Nanobody variants against an organic solvent tolerance-like domain

A phenylalanine on a helix near the target's N-terminus was the most distinctive residue of this site, its ring surrounded by aliphatic side chains from the binder. The target was an organic solvent tolerance-like N-terminal domain-containing protein from Bacillota, and the binder was a nanobody of 118 residues. Every structure and binding outcome described here was computed, not measured.

Target sequence: MGMKLPFPKFLANTPIQVYKTKLGEDGPEEEKIFDNKCIYKDKQKQIMTAEKQLVTLSGKAIVEGNIEIEEGYIIKDGVKKNVFSIERPLNPDGSVFSTELNLS

Starting nanobody: EVQLVESGGGLVQPGRSLTLSCAASGFSVRTEDMGWYRQAPGKQRELVAAIVDGSTHYADSVKGRFTISRDNAKNSIYLQMNSLRPEDTALYYCAAISIYDEGLRTYWGQGTQVTVSS

The predicted pose of the binder on its target:
Amino acid sequence: MGMKLPFPKFLANTPIQVYKTKLGEDGPEEEKIFDNKCIYKDKQKQIMTAEKQLVTLSGKAIVEGNIEIEEGYIIKDGVKKNVFSIERPLNPDGSVFSTELNLS
Amino acid sequence: EVQLVESGGGLVQPGRSLTLSCAASGFSVRTEDMGWYRQAPGKQRELVAAIVDGSTHYADSVKGRFTISRDNAKNSIYLQMNSLRPEDTALYYCAAISIYDEGLRTYWGQGTQVTVSS
């Protein structure tokens, strides 16, 4: 009934690595969950968090489908960028169309 | 308002040619990533051809037979389809893909039907 819209794979030309993080019993733990190409857009935007901290967003990485991350960071061109927020727009059939990582 | 209007579809015999046109308004085709997609009955919509940063991309099934092009003066893109086969039968859509700060947005036309049959 519902359908999947085609992800524009031909725009995904930026290699990134995505690491999810969590706090384990013995401190922070990390796991690499993605190591492939994404659609990447540079952006520079300052925002104020609810805790009244100024954060500079420096980019957006768009990955096809779902990747299982709530907190973590990416490596792009050898540079670490933290995941500030995540959006997961859906296909008409309710599956995840993409995972959009807003980076700081 | 972004609009994409496809035209040029029709019924043709195998081995023949068609040219599809997509007239754009509300943005310039010169600066946007654009492409042609197709959808056969009961199948998912798939990429046929795209123009990205001046480079062209094609699905393997159409390489060497189809050519995408852009005419900035007419604010249009085209798909030249040669050596048409019955498996090329589909509704063909023009698409524009924009990446805003808020995320990726794809604009679609209404589609134009291409039917390749003996």
């Amino acid at each position: 009934m519902g359908m999947k819209l085609p992800f524009p794979k031909f725009l995904a030309n930026t290699p990134i690595q995505v690491y999810k993080t969590k706090l384990g019993e013995d401190g922070p733990e990390e796991e690499k969950i993605f190591d492939n190409k994404c659609i990447y857009k540079d952006k520079q935007k300052q925002i104020m968090t609810a805790e009244k901290q100024l954060v500079t967003l420096s980019g957006k990485a768009i990955v096809e489908g779902n990747i299982e991350i709530e907190e973590g960071y990416i490596i792009k061109d050898g540079v670490k960028k933290n995941v500030f927020s995540i959006e997961r727009p859906l296909n008409p059939d309710g599956s995840v169309f993409s995972t959009e990582l807003n980076l700081s | 308002e972004v609009q994409l209007v496809e035209s040029g579809g029709g019924l043709v015999q195998p081995g023949r040619s068609l040219t599809l046109s997509c007239a754009a308004s509300g943005f310039s085709v010169r600066t946007e990533d654009m492409g042609w997609y197709r959808q056969a009955p009961g199948k998912q919509r798939e990429l046929v051809a795209a123009i990205v940063d001046g480079s062209t991309h094609y699905a393997d099934s159409v390489k060497g037979r189809f050519t995408i092009s852009r005419d900035n003066a007419k604010n249009s893109i085209y798909l030249q389809m040669n050596s048409l086969r019955p498996e090329d039968t589909a509704l063909y859509y023009c698409a524009a893909i924009s990446i805003y700060d808020e995320g990726l947005r794809t604009y679609w036309g209404q589609g134009t039907q291409v039917t390749v049959s003996s």

Numbering runs sequentially along each chain and follows no antibody scheme. In the starting model, that phenylalanine, target F10, lay against binder L47, A50, V52 and I97, while target L11 met binder D33, V52 and I97. Binder framework residues Y37, R45 and W108 gathered around target P6, and binder Q44 hydrogen-bonded to the backbone of target K4. The binder's CDR3 stretched from target P8, in a loop, to target I39, K41 and K43, in a strand. Each replacement was made in the best design so far, the incumbent, and judged against it.

Trial 1. L104D put a carboxylate in place of a CDR3 leucine that rested on target P8. After this replacement, the binder showed a large loss in predicted affinity relative to the incumbent. The variant could not be placed on the target with confidence. A charged group was probably a poor substitute for hydrocarbon against a proline ring, where nothing would repay the cost of shedding its water.

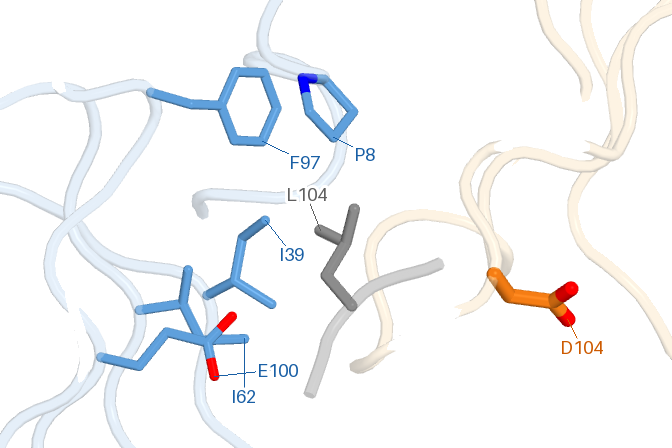
L104D laid onto the earlier design's pose, with the old side chain gray, the new one orange, and target P8, I39, I62, F97 and E100 blue. These views use one predicted model apiece and draw its polar contacts as dashes; the text counts only contacts that most of the models share.

Trial 2. G103R added a long, basic side chain to a CDR3 glycine that only grazed target K60 and E100. The computed verdict on binding was much worse, and no reliable bound arrangement emerged. Crowding, repulsion from the lysine or the loss of glycine's backbone freedom could each have contributed.

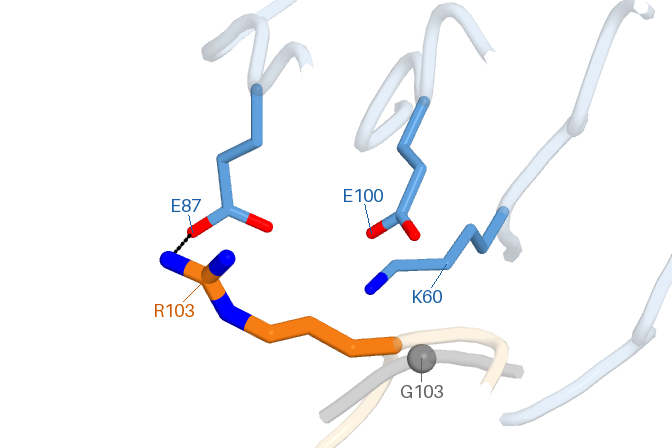
G103R with target K60, E87 and E100.

Trial 3. I99W exchanged a CDR3 isoleucine, which lay against target I39 and K41, for tryptophan. The variant was predicted to bind the target far worse. Its position on the target was uncertain, but a reasonable inference was that the indole needed more room than the strand surface allowed.

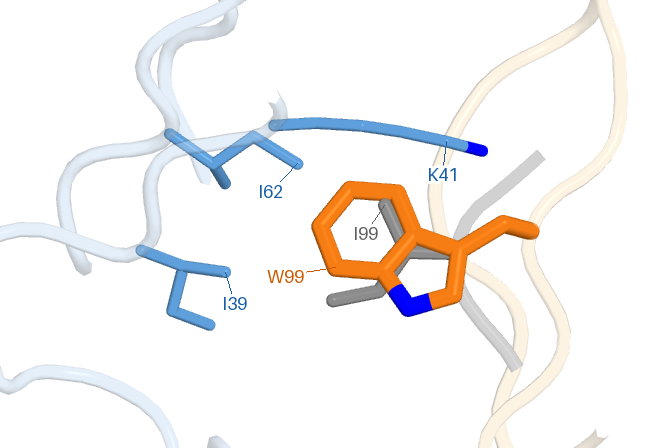
I99W with target I39, K41 and I62.

Trial 4. G103S gave the glycine beside target K60 and E100 a small, neutral side chain. Introducing it sharply lowered the binder's predicted affinity, and no dependable complex was obtained. Since serine fared as badly as arginine, neither positive charge nor great bulk was a sufficient explanation. The loop may have needed a conformation or a close approach that only glycine permits.

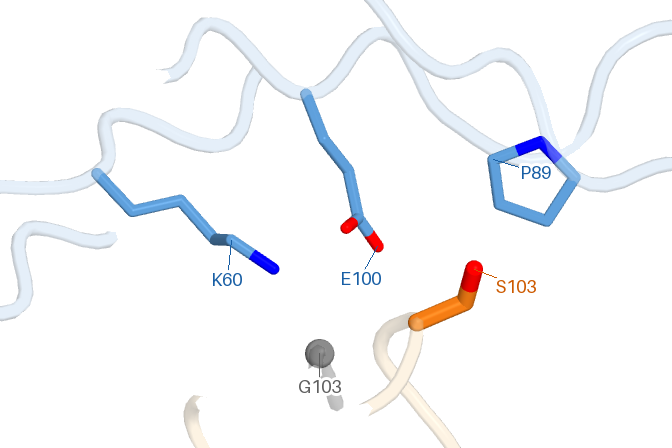
G103S with target K60, P89 and E100.

Trial 5. L104I swapped the leucine on target P8 for its isomer. When isoleucine went in, modelled affinity fell steeply, leaving no trustworthy view of the new contacts. Size and hydrophobicity were essentially conserved, so shape was the likely issue. Isoleucine branches next to the backbone, which changes both its reach and the loop conformations it favors.

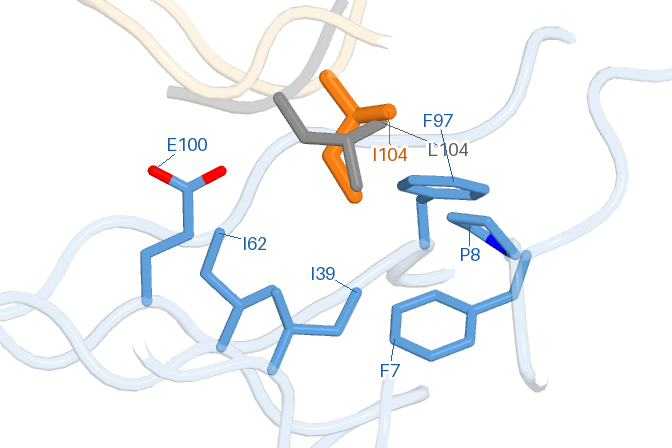
L104I with target F7, P8, I39, I62, F97 and E100.

Trial 6. D101G removed a CDR3 side chain that leaned on target K43. With glycine in place, predicted binding fell a long way, and the binding mode became uncertain. An aspartate suits the neighborhood of a lysine, so its loss may have cost some attraction. An extra glycine could also have loosened the loop.

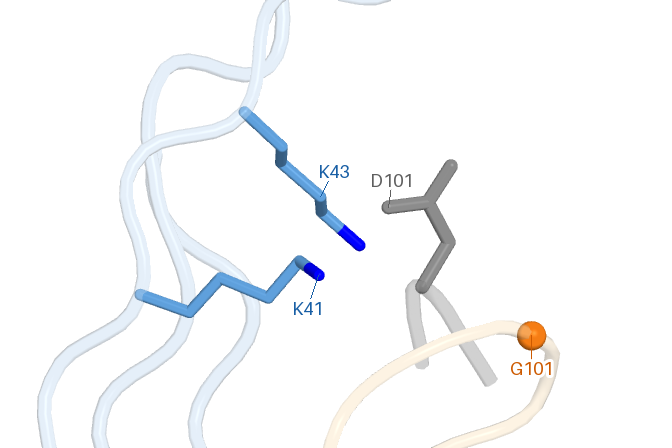
D101G laid onto the earlier design's pose, with target K41 and K43.

Trial 7. D53G removed a CDR2 side chain that had no consistent contact with the target. After this replacement, the binder showed a gain in predicted affinity, and the variant became the incumbent. The glycine made no lasting contact either, and binder I99 lost its packing against target I39. The contacts therefore did not explain the gain, though an effect on the conformation of CDR2 was possible.

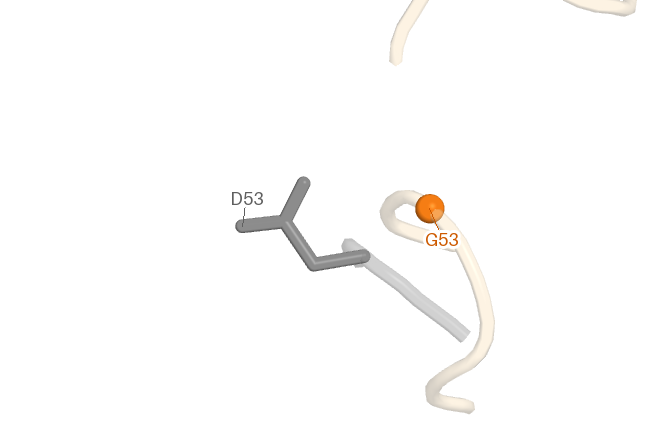
D53G, with no target residue near enough to be drawn.

Trial 8. Y100E put glutamate in place of a CDR3 tyrosine that brushed target K60. The computed verdict on binding was steady, and the incumbent stayed. The glutamate touched that lysine just as lightly, with no salt bridge, while binder I99 recovered its contact with target I39. The aromatic ring seemed dispensable, but merely placing an acid near a lysine brought no evident benefit.

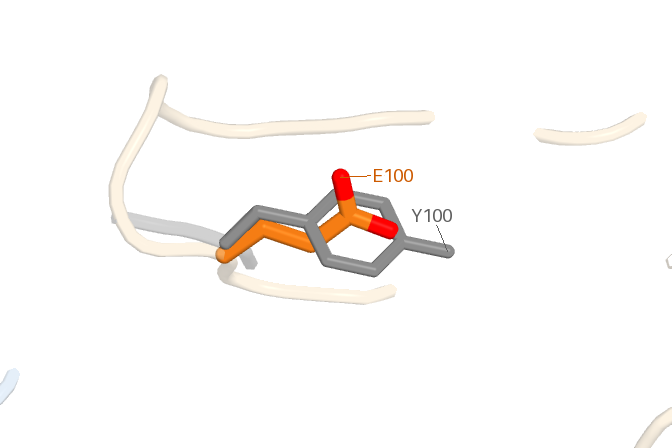
Y100E, with no target residue near enough to be drawn.

Trial 9. Y100S replaced the same tyrosine, at the edge of target K60, with serine. This variant was predicted to bind the target better, so Y100S was carried forward with D53G. The serine lightly touched target K41 and K60. Binder I99 regained target I39, while binder D33 eased away from target L11. Glutamate had also removed the ring and restored the I39 contact without a gain, so a small, neutral residue may simply have suited the loop better.

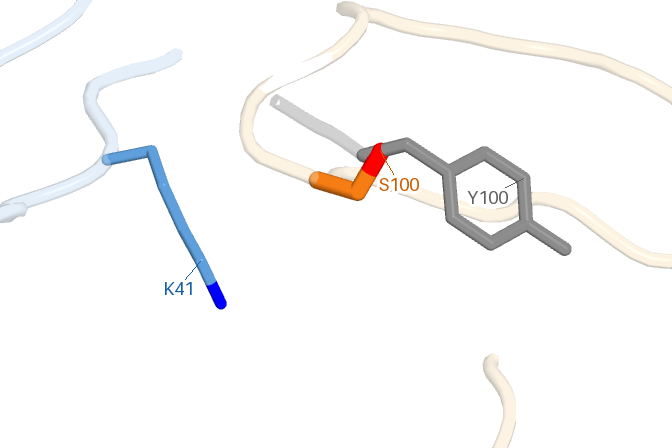
Y100S with target K41.

Trial 10. G103H placed an imidazole on the CDR3 glycine, which now skimmed target K60, I62 and E100. Introducing histidine greatly lowered the predicted affinity. Yet it packed against target E100 and hydrogen-bonded to it, binder D101 gained a salt bridge with target K43, and binder E102 gained a backbone hydrogen bond to target K60. These additions did not account for the loss. They may have come at the price of a strained loop.

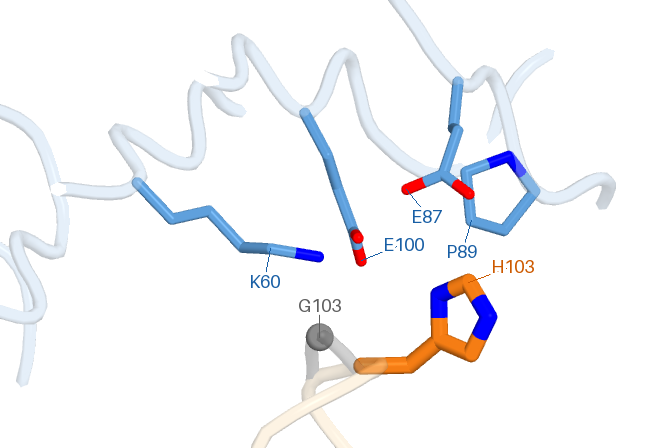
G103H with target K60, E87, P89 and E100.

Trial 11. G103S was tried again at the glycine near target K60, I62 and E100, now alongside D53G/Y100S. When serine went into this binder, computed affinity fell heavily. It made only glancing contact with target K60, P89 and E100. Binder D101 and E102 gained backbone hydrogen bonds to target K60, while binder I99 lost target I39. This suggested that even a small side chain rearranged CDR3 unfavorably.

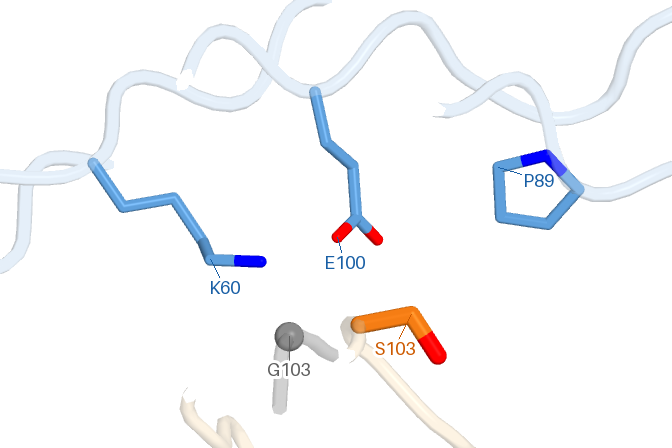
G103S with target K60, P89 and E100.

Trial 12. H57F changed a CDR2 histidine, which in the incumbent lay against target F10, to phenylalanine. With it in place, predicted binding stayed about level, and the histidine was retained. The new ring met F10 as the old one had, so greater hydrophobicity apparently added little on this side of the target's ring.

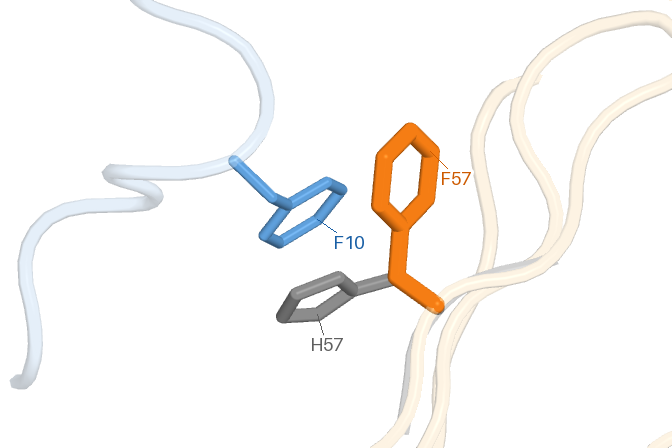
H57F with target F10.

Trial 13. L104R replaced the CDR3 leucine, which by now packed against target P8 and F97 and made a backbone hydrogen bond to target E100. After this replacement, the binder showed a severe loss in predicted affinity, and no convincing complex was found. Taken with aspartate and isoleucine, arginine suggested that this spot required both nonpolar character and leucine's particular shape.

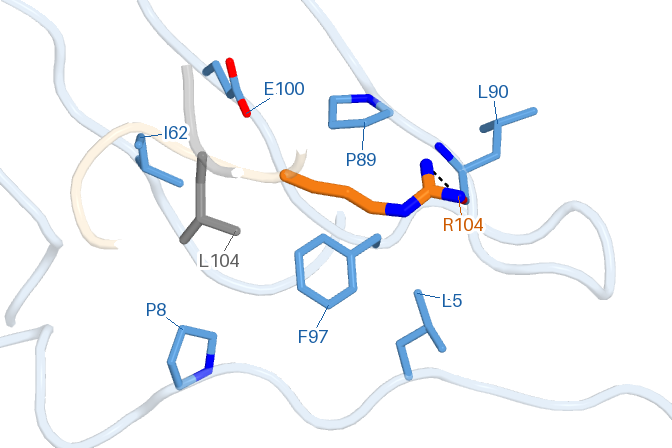
L104R with surrounding target residues including P8, I62, F97 and E100.

Trial 14. E102S shortened and neutralized a CDR3 glutamate in marginal contact with target K45, K60 and E100. The computed verdict on binding was essentially unchanged, and the incumbent stood. Serine kept faint contact with target K60 and E100 but no longer with K45. Despite the nearby lysines, the glutamate's charge seemed to contribute little overall.

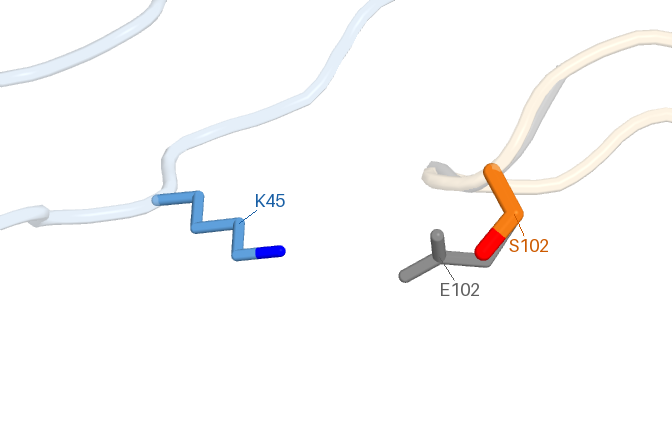
E102S with target K45.

Trial 15. D33P put proline in place of a CDR1 aspartate that now scarcely reached target L11. The variant was predicted to bind the target better and became the incumbent. Proline packed against L11, restoring a contact that had weakened with Y100S. Its nonpolar ring was probably a better neighbor for leucine than a carboxylate, and it may also have steadied the backbone.

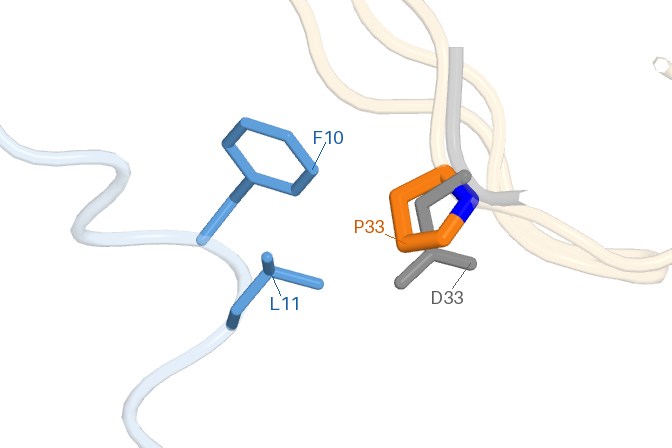
D33P with target F10 and L11.

Trial 16. A50F added a phenyl ring to a CDR2 alanine that sat against target F10. Introducing it lowered the modelled affinity, so alanine stayed. The new ring contacted F10, but binder V52 no longer did. The alanine's small size had likely left room for the target's ring to settle among several binder side chains.

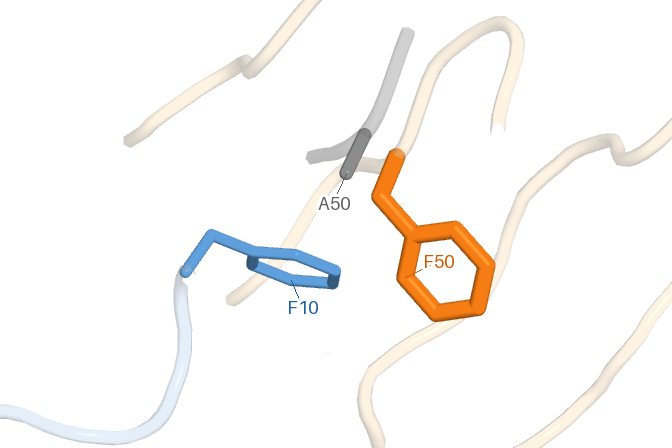
A50F with target F10.

Trial 17. H57K exchanged the histidine beside target F10 for lysine. When lysine went in, predicted affinity held, and the incumbent was kept. The lysine also lay against F10, presumably through its methylene groups, although binder V52 lost its packing on target L11. With histidine, phenylalanine and lysine all comparable, this contact appeared undemanding about chemistry.

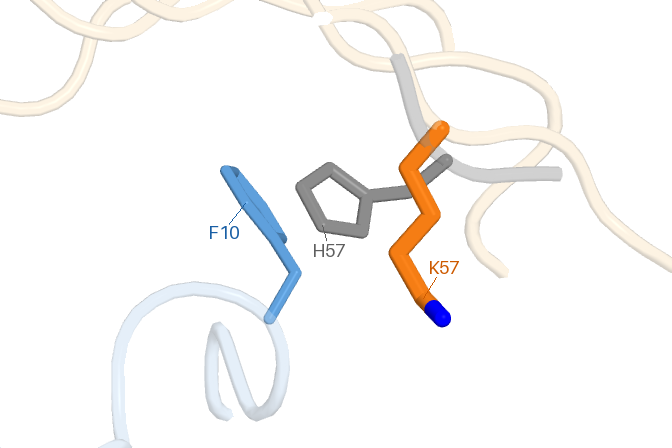
H57K with target F10.

Trial 18. I99V trimmed a carbon from the isoleucine lying on target I39 and K41. With valine in place, computed binding stayed roughly level, and the replacement was not adopted. Valine kept the contact with I39 but not with K41, while binder Q44 gained packing against target K4. Set beside the tryptophan result, this suggested that the position tolerated a slight trim much better than a large expansion.

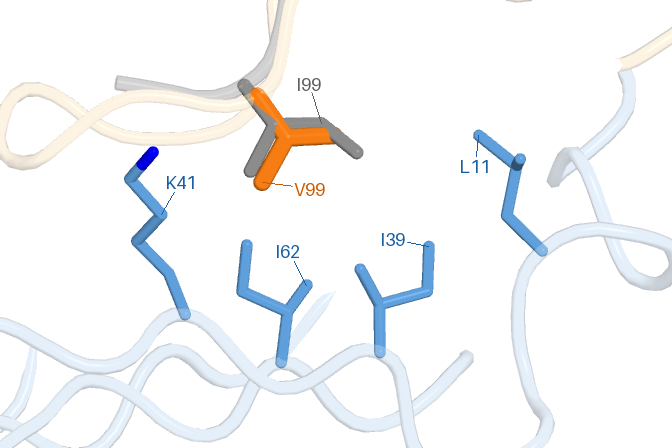
I99V with target L11, I39, K41 and I62.

The best design overall carried D33P/D53G/Y100S. It was predicted to bind far better than the starting nanobody, and its interface was modelled with confidence.

Final nanobody: EVQLVESGGGLVQPGRSLTLSCAASGFSVRTEPMGWYRQAPGKQRELVAAIVGGSTHYADSVKGRFTISRDNAKNSIYLQMNSLRPEDTALYYCAAISISDEGLRTYWGQGTQVTVSS

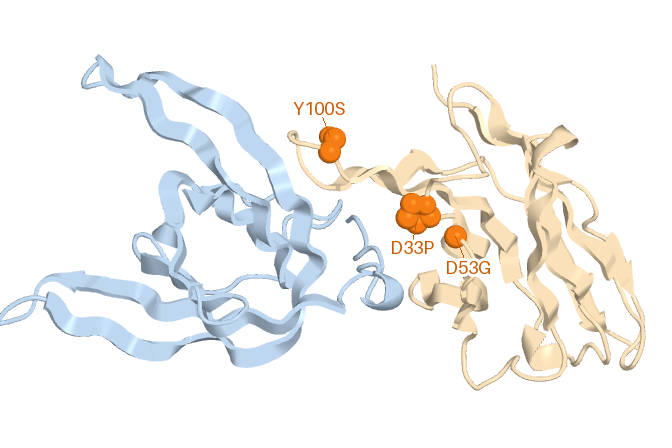
The whole final complex, with the target pale blue, the binder pale orange and the side chains changed by D33P/D53G/Y100S as orange spheres.

For this target, the predictions favored a closely fitted, mostly nonpolar surface around its N-terminal loop and helix. Binder Y37, R45 and W108 held target P6. Binder L47, A50, V52, H57 and I97 surrounded target F10, and binder P33, V52 and I97 covered target L11, though many of these positions were never varied. Among those that were, binder position 33 preferred proline to aspartate, position 50 preferred a small side chain to an aromatic one, and position 57 accepted varied chemistry.

In the binder's CDR3, the predictions favored leucine at 104 against target P8 and F97, glycine at 103, aspartate at 101 beside target K43, and isoleucine or valine at 99 against target I39. Where contact was slight or absent, they preferred glycine at binder position 53 and serine at 100, and accepted either glutamate or serine at 102. The changes to avoid in the binder were aromatic bulk at 50 or 99, removal of the side chain at 101, departures from leucine at 104, and a side chain at 103, even one that brought new hydrogen bonds.